The target is an acetyltransferase from Cyanophyceae.

Target sequence: MSETLKANTSVPTTQEKEIEEVIKGLEQYRERIINETLEQAKKVKIPKAKAMANLEQHPELSKIDQALNELRSATQHQMR

Starting nanobody, numbered sequentially rather than by an antibody scheme: QVQLVESGGGLVQPGGSLRLSCAASGITGRIIMTGWYRQAPGKQRELVARSLIAMPPDYADSVKGRFTISRDNDKSTVYLQMNSLKPEDTAVYYCNIKWLVRSSRRLDSSWGQGTQVTVSS

Folding the sequences together gives this model.
């Protein structure tokens, strides 16, 4: 009975689709911030290693990464 | 129990401004999305403004440049600043908050009861 019900949910639920959409949006926004930061560093000739260190301290990336961790844990718990 | 209470609606002339507030209480988790929706008589509820966690806000085309969603980081309060109001903006405005429930790792949502905005000369 429960296996049949879980098989009937092999397609993501509406809630799972919403979480996955948020994850995708956050991943795209994260990539944009990184790319923009690295491009700006190249223009002002900051060494790549220093630019990467600055990214590790970027307050928006920290917020995004924390949110991604929480959302991915929720999808793993619900999907798996 | 989670409660959302909208305020700040009212009657305003075209071109005027209003600031809506949505006071949230009882949320025990990480807020993932805050949003404002509106419903005019005889129409479906439509998205006005949405802020996903750590992302720039998203707006309906009809309100871009005129409305701004924001949030008080120290309070569970969401705002909608509405400038250059038009008669077409007349509707009941609802706030919606979605959050990740820590104990069950699920996404929950709540709606306010709405606040009336009327733009009329």
């Amino acid at each position: 009975m429960s296996e049949t019900l879980k098989a009937n949910t092999s397609v993501p639920t509406t809630q799972e689709k919403e979480i996955e959409e948020v994850i995708k949006g956050l991943e795209q926004y994260r990539e944009r911030i990184i790319n923009e930061t690295l491009e700006q560093a190249k223009k002002v000739k900051i060494p790549k290693a220093k630019a990467m260190a600055n990214l590790e301290q970027h307050p928006e990336l920290s917020k995004i990464d924390q949110a991604l961790n929480e959302l991915r844990s929720a999808t793993q718990h619900q999907m798996r | 129990q989670v409660q959302l209470v909208e305020s700040g609606g009212g009657l305003v002339q075209p071109g005027g401004s209003l600031r809506l507030s949505c006071a949230a209480s009882g949320i025990t988790g990480r807020i993932i999305m805050t949003g404002w929706y509106r419903q005019a008589p005889g129409k479906q509820r439509e998205l006005v403004a949405r802020s996903l966690i750590a992302m720039p806000p998203d707006y309906a085309d009809s309100v871009k440049g005129r409305f701004t969603i924001s949030r008080d980081n120290d309070k569970s309060t969401v705002y909608l600043q509405m400038n250059s109001l038009k008669p077409e903006d007349t509707a009941v405005y609802y706030c919606n908050i979605k959050w990740l429930v820590r104990s069950s790792r699920r996404l929950d949502s709540s709606w306010g009861q709405g606040t009336q905005v009327t733009v009329s000369s």

All structures and effects on binding described here are computed predictions, not laboratory measurements.

## Step 1: Positions 29 and 102

The first variant examined is p.Gly29Ser/p.Arg102Lys, and the result is a large predicted gain in binding over the start. The starting nanobody has no reliable placement on the target, whereas this one settles into position. Yet neither Ser29, in the binder's CDR1 loop, nor Lys102, in CDR3, touches the target consistently, so their contacts don't explain the gain. Both edits carry forward into the reference, the best design so far, on which the next step builds.

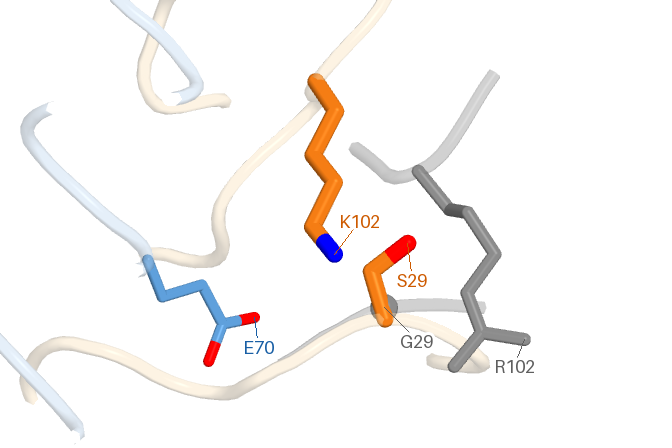
Edits p.Gly29Ser/p.Arg102Lys and target Glu70, with the old binder laid onto the new pose, old side chains in gray, new ones in orange and target residues in blue. Only one of the repeated predictions is pictured each time, with dashes for its possible hydrogen bonds; the description keeps to bonds found in a majority of the models.

## Step 2: Position 98

In silico, p.Lys98Arg should lower affinity for the target. Lys98 in CDR3 rests against target Glu18 and forms a salt bridge with it. Arginine keeps the charge pairing but loses the close packing, and binder Arg105 drops its hydrogen bond to target His77. Positive charge alone seems insufficient here, perhaps because arginine's broad, flat tip fits differently. The reference stays.

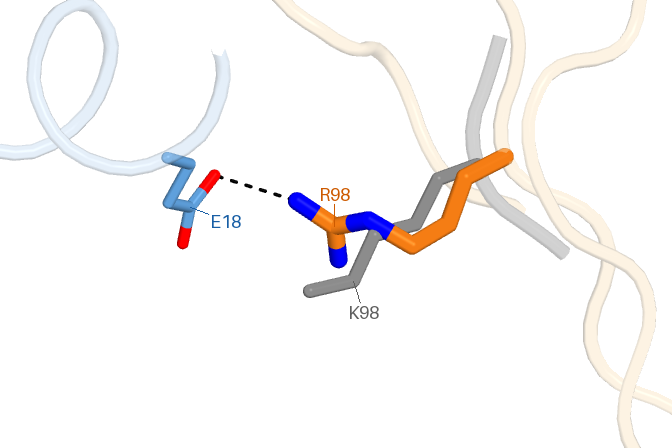
Edit p.Lys98Arg beside target Glu18.

## Step 3: Positions 100 and 105

The pair p.Leu100Glu/p.Arg105Lys sharply weakens predicted affinity. In the reference's CDR3, Leu100 lies against target Glu70 and Ala74, while Arg105 hydrogen-bonds to target His77 and the backbone of Thr75 and Gln76. The variant has no dependable binding position and is dropped. Glutamate may be repelled by target Glu70, and lysine offers fewer hydrogen-bond donors than arginine, so either edit could be responsible.

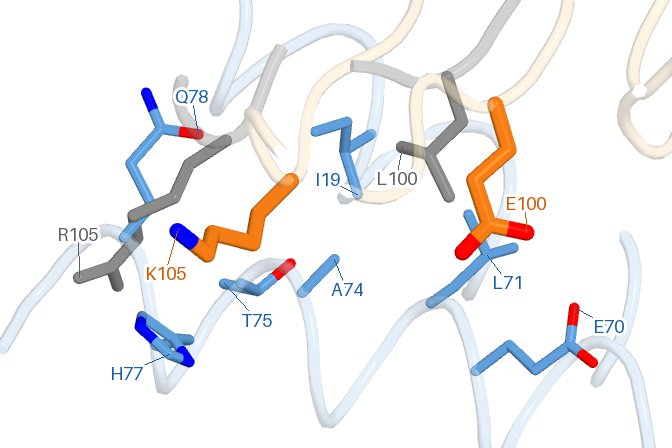
Edits p.Leu100Glu/p.Arg105Lys with target residues including Glu70, Ala74, Thr75 and His77.

## Step 4: Positions 30 and 104

Computationally, the binder carrying p.Arg30Pro/p.Ser104Leu binds better than the reference, and so replaces it. Arg30 in CDR1 forms a salt bridge with target Glu70; proline gives that up but still touches the residue. Position 104 in CDR3 makes no lasting contact as either serine or leucine. Meanwhile, binder Lys102 gains a hydrogen bond to target Ser73. Proline might stiffen its loop or leave Lys102 more room, but its contribution can't be separated from that of Leu104.

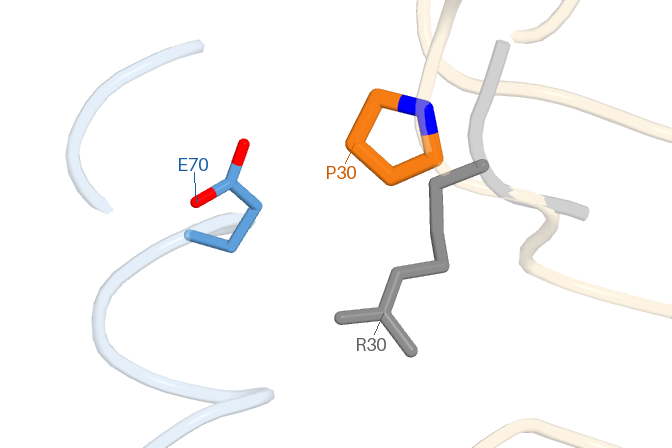
Edit p.Arg30Pro beside target Glu70.

## Step 5: Positions 98 and 106

My read on p.Lys98Arg/p.Arg106Ser is a large loss in predicted affinity. Binder residue 98 still pairs with target Glu18, and Ser106 in CDR3 touches target Gln15 as the arginine does. Two hydrogen bonds disappear elsewhere: binder Lys102 to target Ser73, and binder Arg105 to the backbone of target Thr75. Arg98 is already unfavorable alone in step 2, and the serine may add to a disturbance of CDR3. Neither edit is kept.

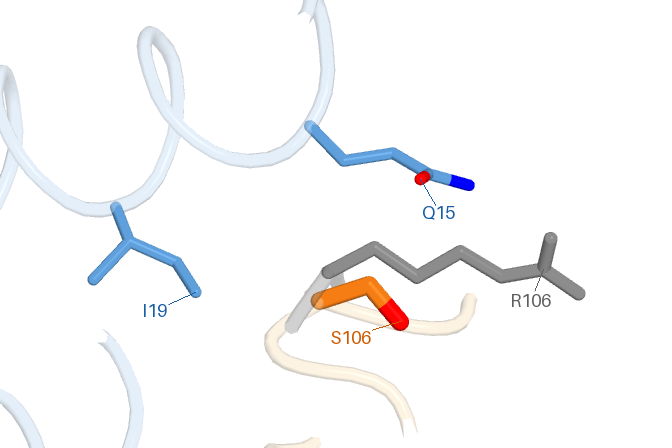
Edit p.Arg106Ser with target Gln15 and Ile19.

## Step 6: Positions 53 and 98

With p.Ile53Met/p.Lys98Asn, modelled binding goes down steeply. In the reference, Ile53 in CDR2 sits against target Ala67, and Lys98 pairs with target Glu18. The variant can't be placed with confidence and is set aside. Neutral asparagine cannot form the salt bridge, which is a plausible cause, though trading branched isoleucine for flexible methionine may also cost something.

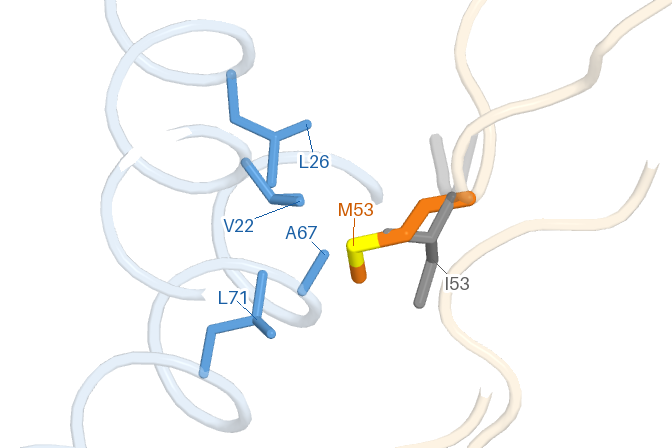
Edit p.Ile53Met laid onto the reference pose, with target Val22, Leu26, Ala67 and Leu71.

## Step 7: Positions 30 and 100

For p.Pro30Phe/p.Leu100Thr, the predicted result is a large loss of binding relative to the reference. Binder Pro30 touches target Glu70, and binder Leu100 nestles among target Ile19, Glu70, Leu71 and Ala74, a mostly nonpolar patch spanning two helices. No convincing complex emerges after the edits, so neither stays. Smaller, more polar threonine probably covers that patch poorly, while phenylalanine adds bulk and removes proline's backbone constraint.

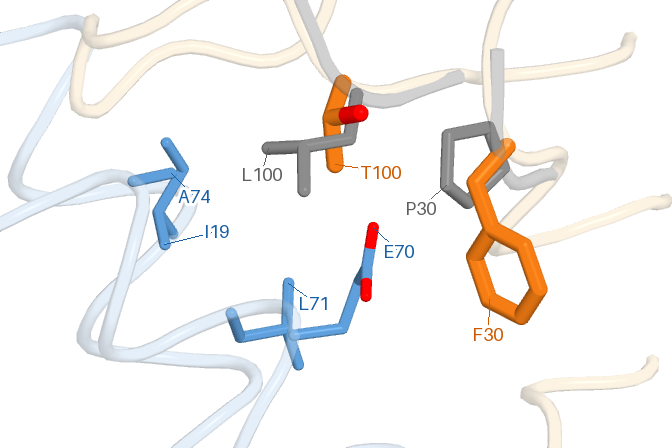
Edits p.Pro30Phe/p.Leu100Thr laid onto the reference pose, with target Ile19, Glu70, Leu71 and Ala74.

## Step 8: Positions 54 and 100

In silico, p.Ala54Thr/p.Leu100Tyr should lower affinity a great deal. Ala54 in CDR2 fits against target Lys63 and Ile64, and binder Leu100 occupies the patch around target Ile19 and Leu71. Both replacements are larger and add a hydroxyl group, and the variant finds no clear seat on the target. Crowding at either site could account for this. The reference is unchanged.

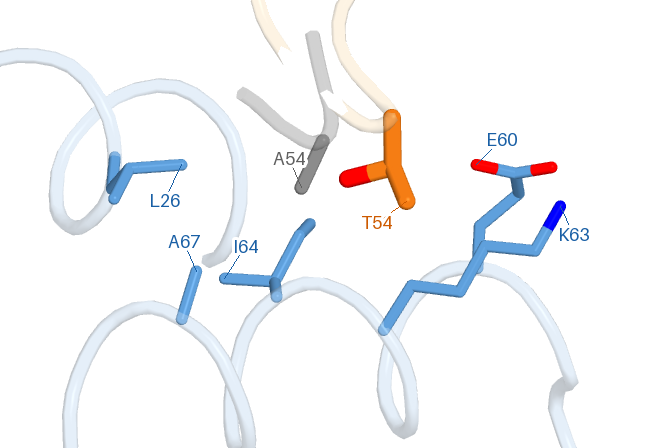
Edit p.Ala54Thr laid onto the reference pose, with target residues including Glu60, Lys63 and Ile64.

## Step 9: Positions 100 and 102

The combination p.Leu100Ile/p.Lys102Val greatly weakens expected affinity. In the reference, Lys102 forms a salt bridge with target Glu70, hydrogen-bonds to Ser73 and leans on Ala74. Valine can make neither polar interaction. At binder position 100, isoleucine stays hydrophobic but branches closer to the backbone, which may alter the fit. The variant's placement is uncertain, and both edits are discarded without our knowing which matters more.

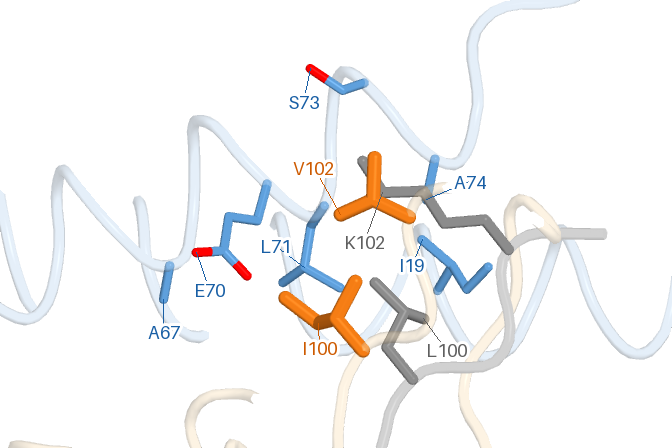
Edits p.Leu100Ile/p.Lys102Val with target residues including Ile19, Glu70, Ser73 and Ala74.

## Step 10: Position 55

What happens with p.Met55Trp is that predicted binding falls far below the reference. Met55 in CDR2 lies along a target helix, touching Gly25, Leu26 and Tyr29. With tryptophan, the binder no longer has a well-defined position, and this time a single edit is responsible. Flexible methionine can probably follow the shallow surface over target Gly25 in a way that a large, rigid ring cannot. Methionine stays.

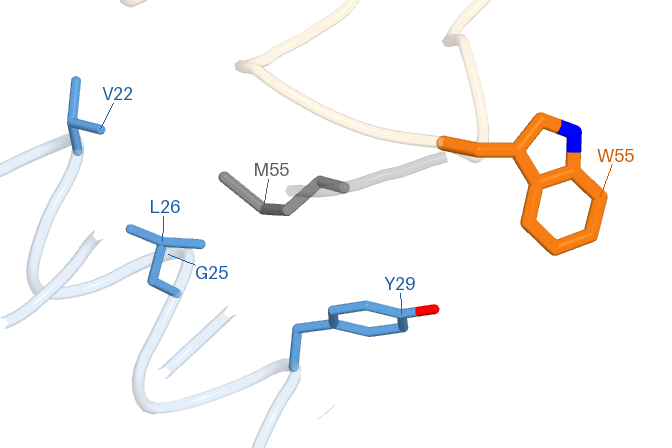
Edit p.Met55Trp laid onto the reference pose, with target Val22, Gly25, Leu26 and Tyr29.

## Step 11: Positions 30 and 102

Examining p.Pro30Arg/p.Lys102Arg gives a predicted loss in binding. Binder Arg30 regains its salt bridge with target Glu70, but binder residue 102 loses its own, along with its packing against target Glu70 and Ala74. The arginine at 102 instead hydrogen-bonds to the Glu70 backbone while keeping the bond to Ser73. Binder Arg105 also lets go of the target's Thr75 backbone. Glu70 may be better served from position 102 than from position 30, and the reference stands.

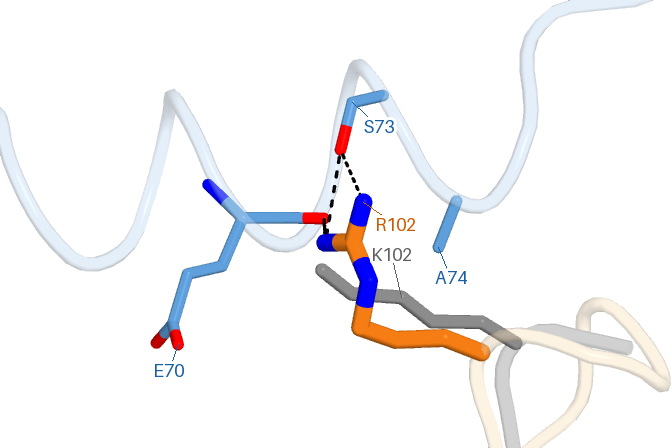
Edit p.Lys102Arg with target Glu70, Ser73 and Ala74.

## Step 12: Positions 30 and 54

Computationally, p.Pro30Tyr/p.Ala54Tyr binds less well than the reference. Both tyrosines keep their predecessors' target partners, Glu70 for position 30 and Lys63 and Ile64 for position 54, and both also reach target Ala67. However, binder Ile53 loses its contact with Ala67, and binder Arg105 its bond to the target's Thr75 backbone. The rings may displace existing packing more than they add to it, and neither is retained.

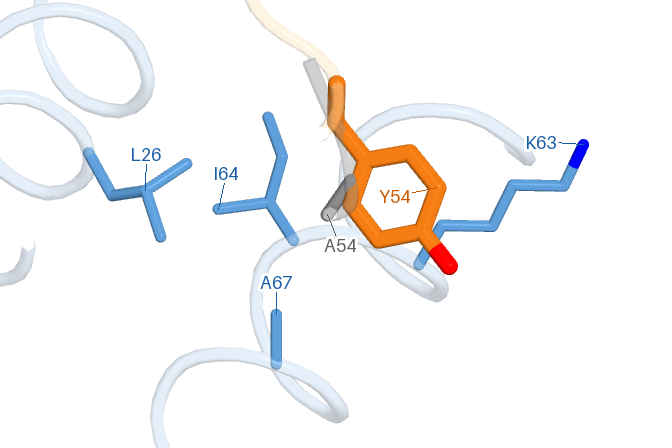
Edit p.Ala54Tyr with target Leu26, Lys63, Ile64 and Ala67.

## Step 13: Positions 98 and 102

Here's my read on p.Lys98Met/p.Lys102Arg: a large drop in expected affinity. The variant has no trustworthy arrangement on the target and is left behind. Methionine resembles lysine in shape but lacks the charge to pair with target Glu18, while arginine may upset the contacts that binder Lys102 makes with target Glu70 and Ala74. The milder loss with Arg102 in step 11 points toward position 98, although the accompanying edits differ.

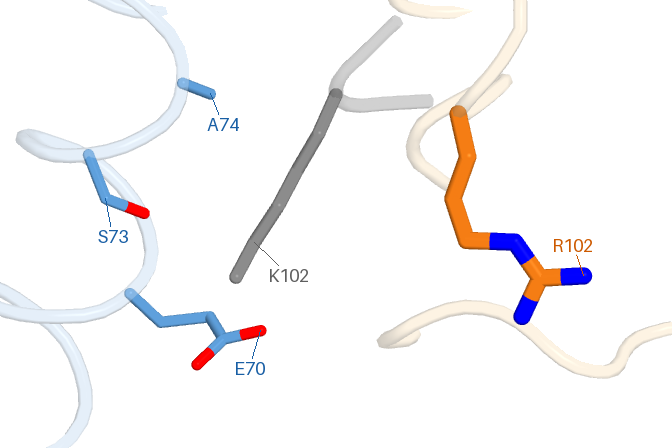
Edit p.Lys102Arg laid onto the reference pose, with target Glu70, Ser73 and Ala74.

## Step 14: Positions 30 and 98

With p.Pro30Arg/p.Lys98Asp, computed binding goes down sharply. The reference's Pro30 touches target Glu70 and its Lys98 pairs with target Glu18, but the variant cannot be positioned reliably. Aspartate swaps attraction to Glu18 for likely repulsion. Arg30 could in principle pair with Glu70, yet it brings no rescue and may contribute to the loss. Neither edit carries forward.

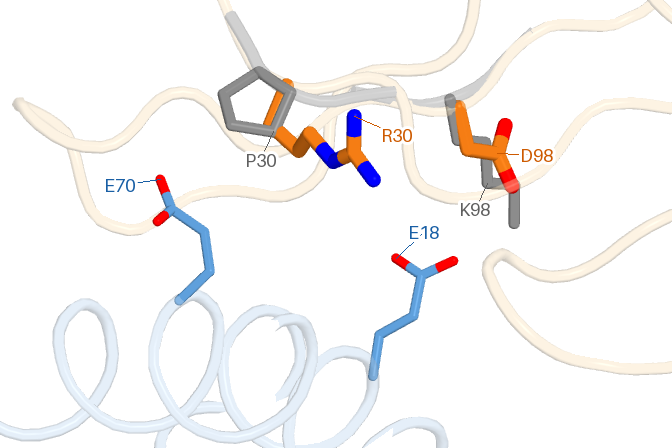
Edits p.Pro30Arg/p.Lys98Asp laid onto the reference pose, with target Glu18 and Glu70.

## Step 15: Position 105

The edit p.Arg105Tyr weakens predicted affinity. In the current reference, Arg105 forms a salt bridge with target Glu16, touches His77 and hydrogen-bonds to the Thr75 backbone. Tyrosine instead rests against target Ala74 and Gln78. That packing apparently doesn't repay the loss of a long, charged side chain that reaches two stretches of the target, so arginine remains.

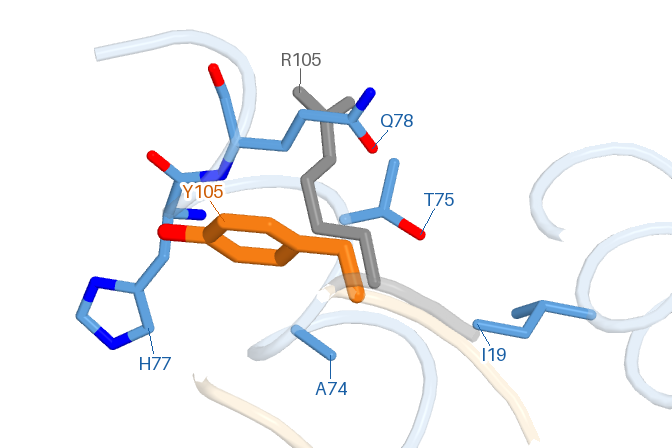
Edit p.Arg105Tyr with target residues including Ala74, Thr75, His77 and Gln78, the old binder laid onto the new pose.

## Step 16: Position 52

Computationally, the binder carrying p.Leu52Tyr binds more favorably than the reference. Leu52 in CDR2 has no consistent contact with the target, whereas tyrosine reaches target Val22. The longer aromatic side chain plausibly extends the nonpolar contact along the helix that binder Met55 already touches. Binder Arg105 loses its hydrogen bond to the target's Thr75 backbone here too, suggesting that this bond is dispensable. The edit is kept.

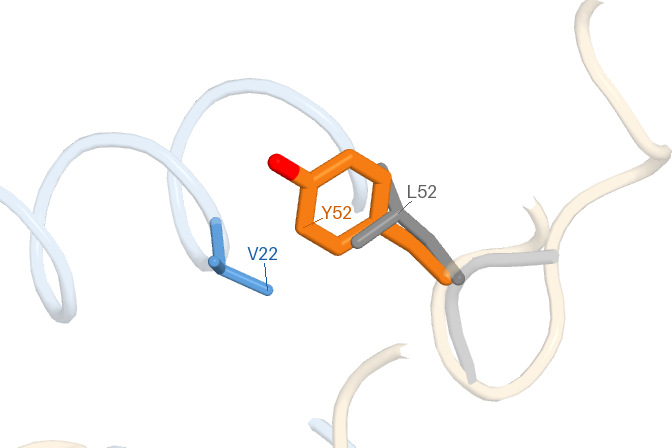
Edit p.Leu52Tyr beside target Val22.

## The resulting design

The best design overall comes from step 16 and carries p.Gly29Ser/p.Arg30Pro/p.Leu52Tyr/p.Arg102Lys/p.Ser104Leu. It is predicted to bind far better than the start, though confidence in its modelled interface is only moderate.

Final sequence: QVQLVESGGGLVQPGGSLRLSCAASGITSPIIMTGWYRQAPGKQRELVARSYIAMPPDYADSVKGRFTISRDNDKSTVYLQMNSLKPEDTAVYYCNIKWLVKSLRRLDSSWGQGTQVTVSS

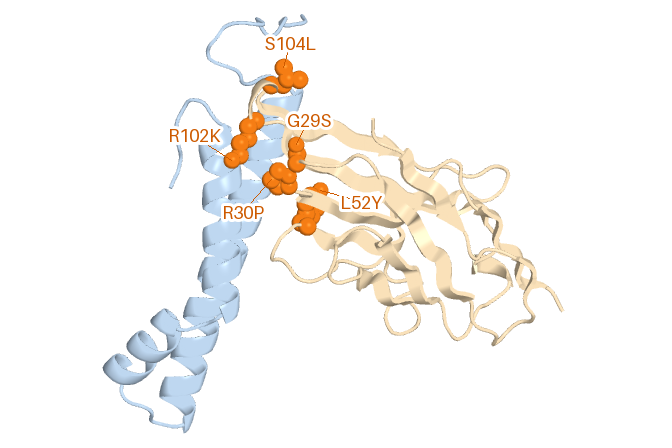
The whole final complex, with the target in pale blue, the binder in pale orange and side chains that differ from the start as orange spheres.

## What this target wants

The predictions favor a binder that covers the nonpolar faces of two target helices. Binder Leu100 spans target Ile19, Glu70, Leu71 and Ala74, supported by binder Ile32 on target Val22 and Leu71, and binder Leu107 on target Glu18 and Ile19. In CDR2, the favored set is aromatic Tyr52 on target Val22, Ile53 on target Ala67, small Ala54 on target Lys63 and Ile64, and flexible Met55 with Pro56 around target Tyr29.

Around this core, the predictions favor positive CDR3 side chains facing the target's glutamates: Lys98 for Glu18, Lys102 for Glu70 and Arg105 for Glu16. Binder Arg106 adds a contact with target Gln15.

The clearest things to avoid, each tested alone, are tryptophan at binder position 55, arginine at 98 and tyrosine at 105. Removing the positive charge at 98, replacing Leu100, Lys102 or Pro30, and enlarging Ala54 also accompany predicted losses, though only in paired edits. The one isolated gain suggests leaving established contacts in place and extending a side chain that doesn't yet reach the target's nonpolar surface.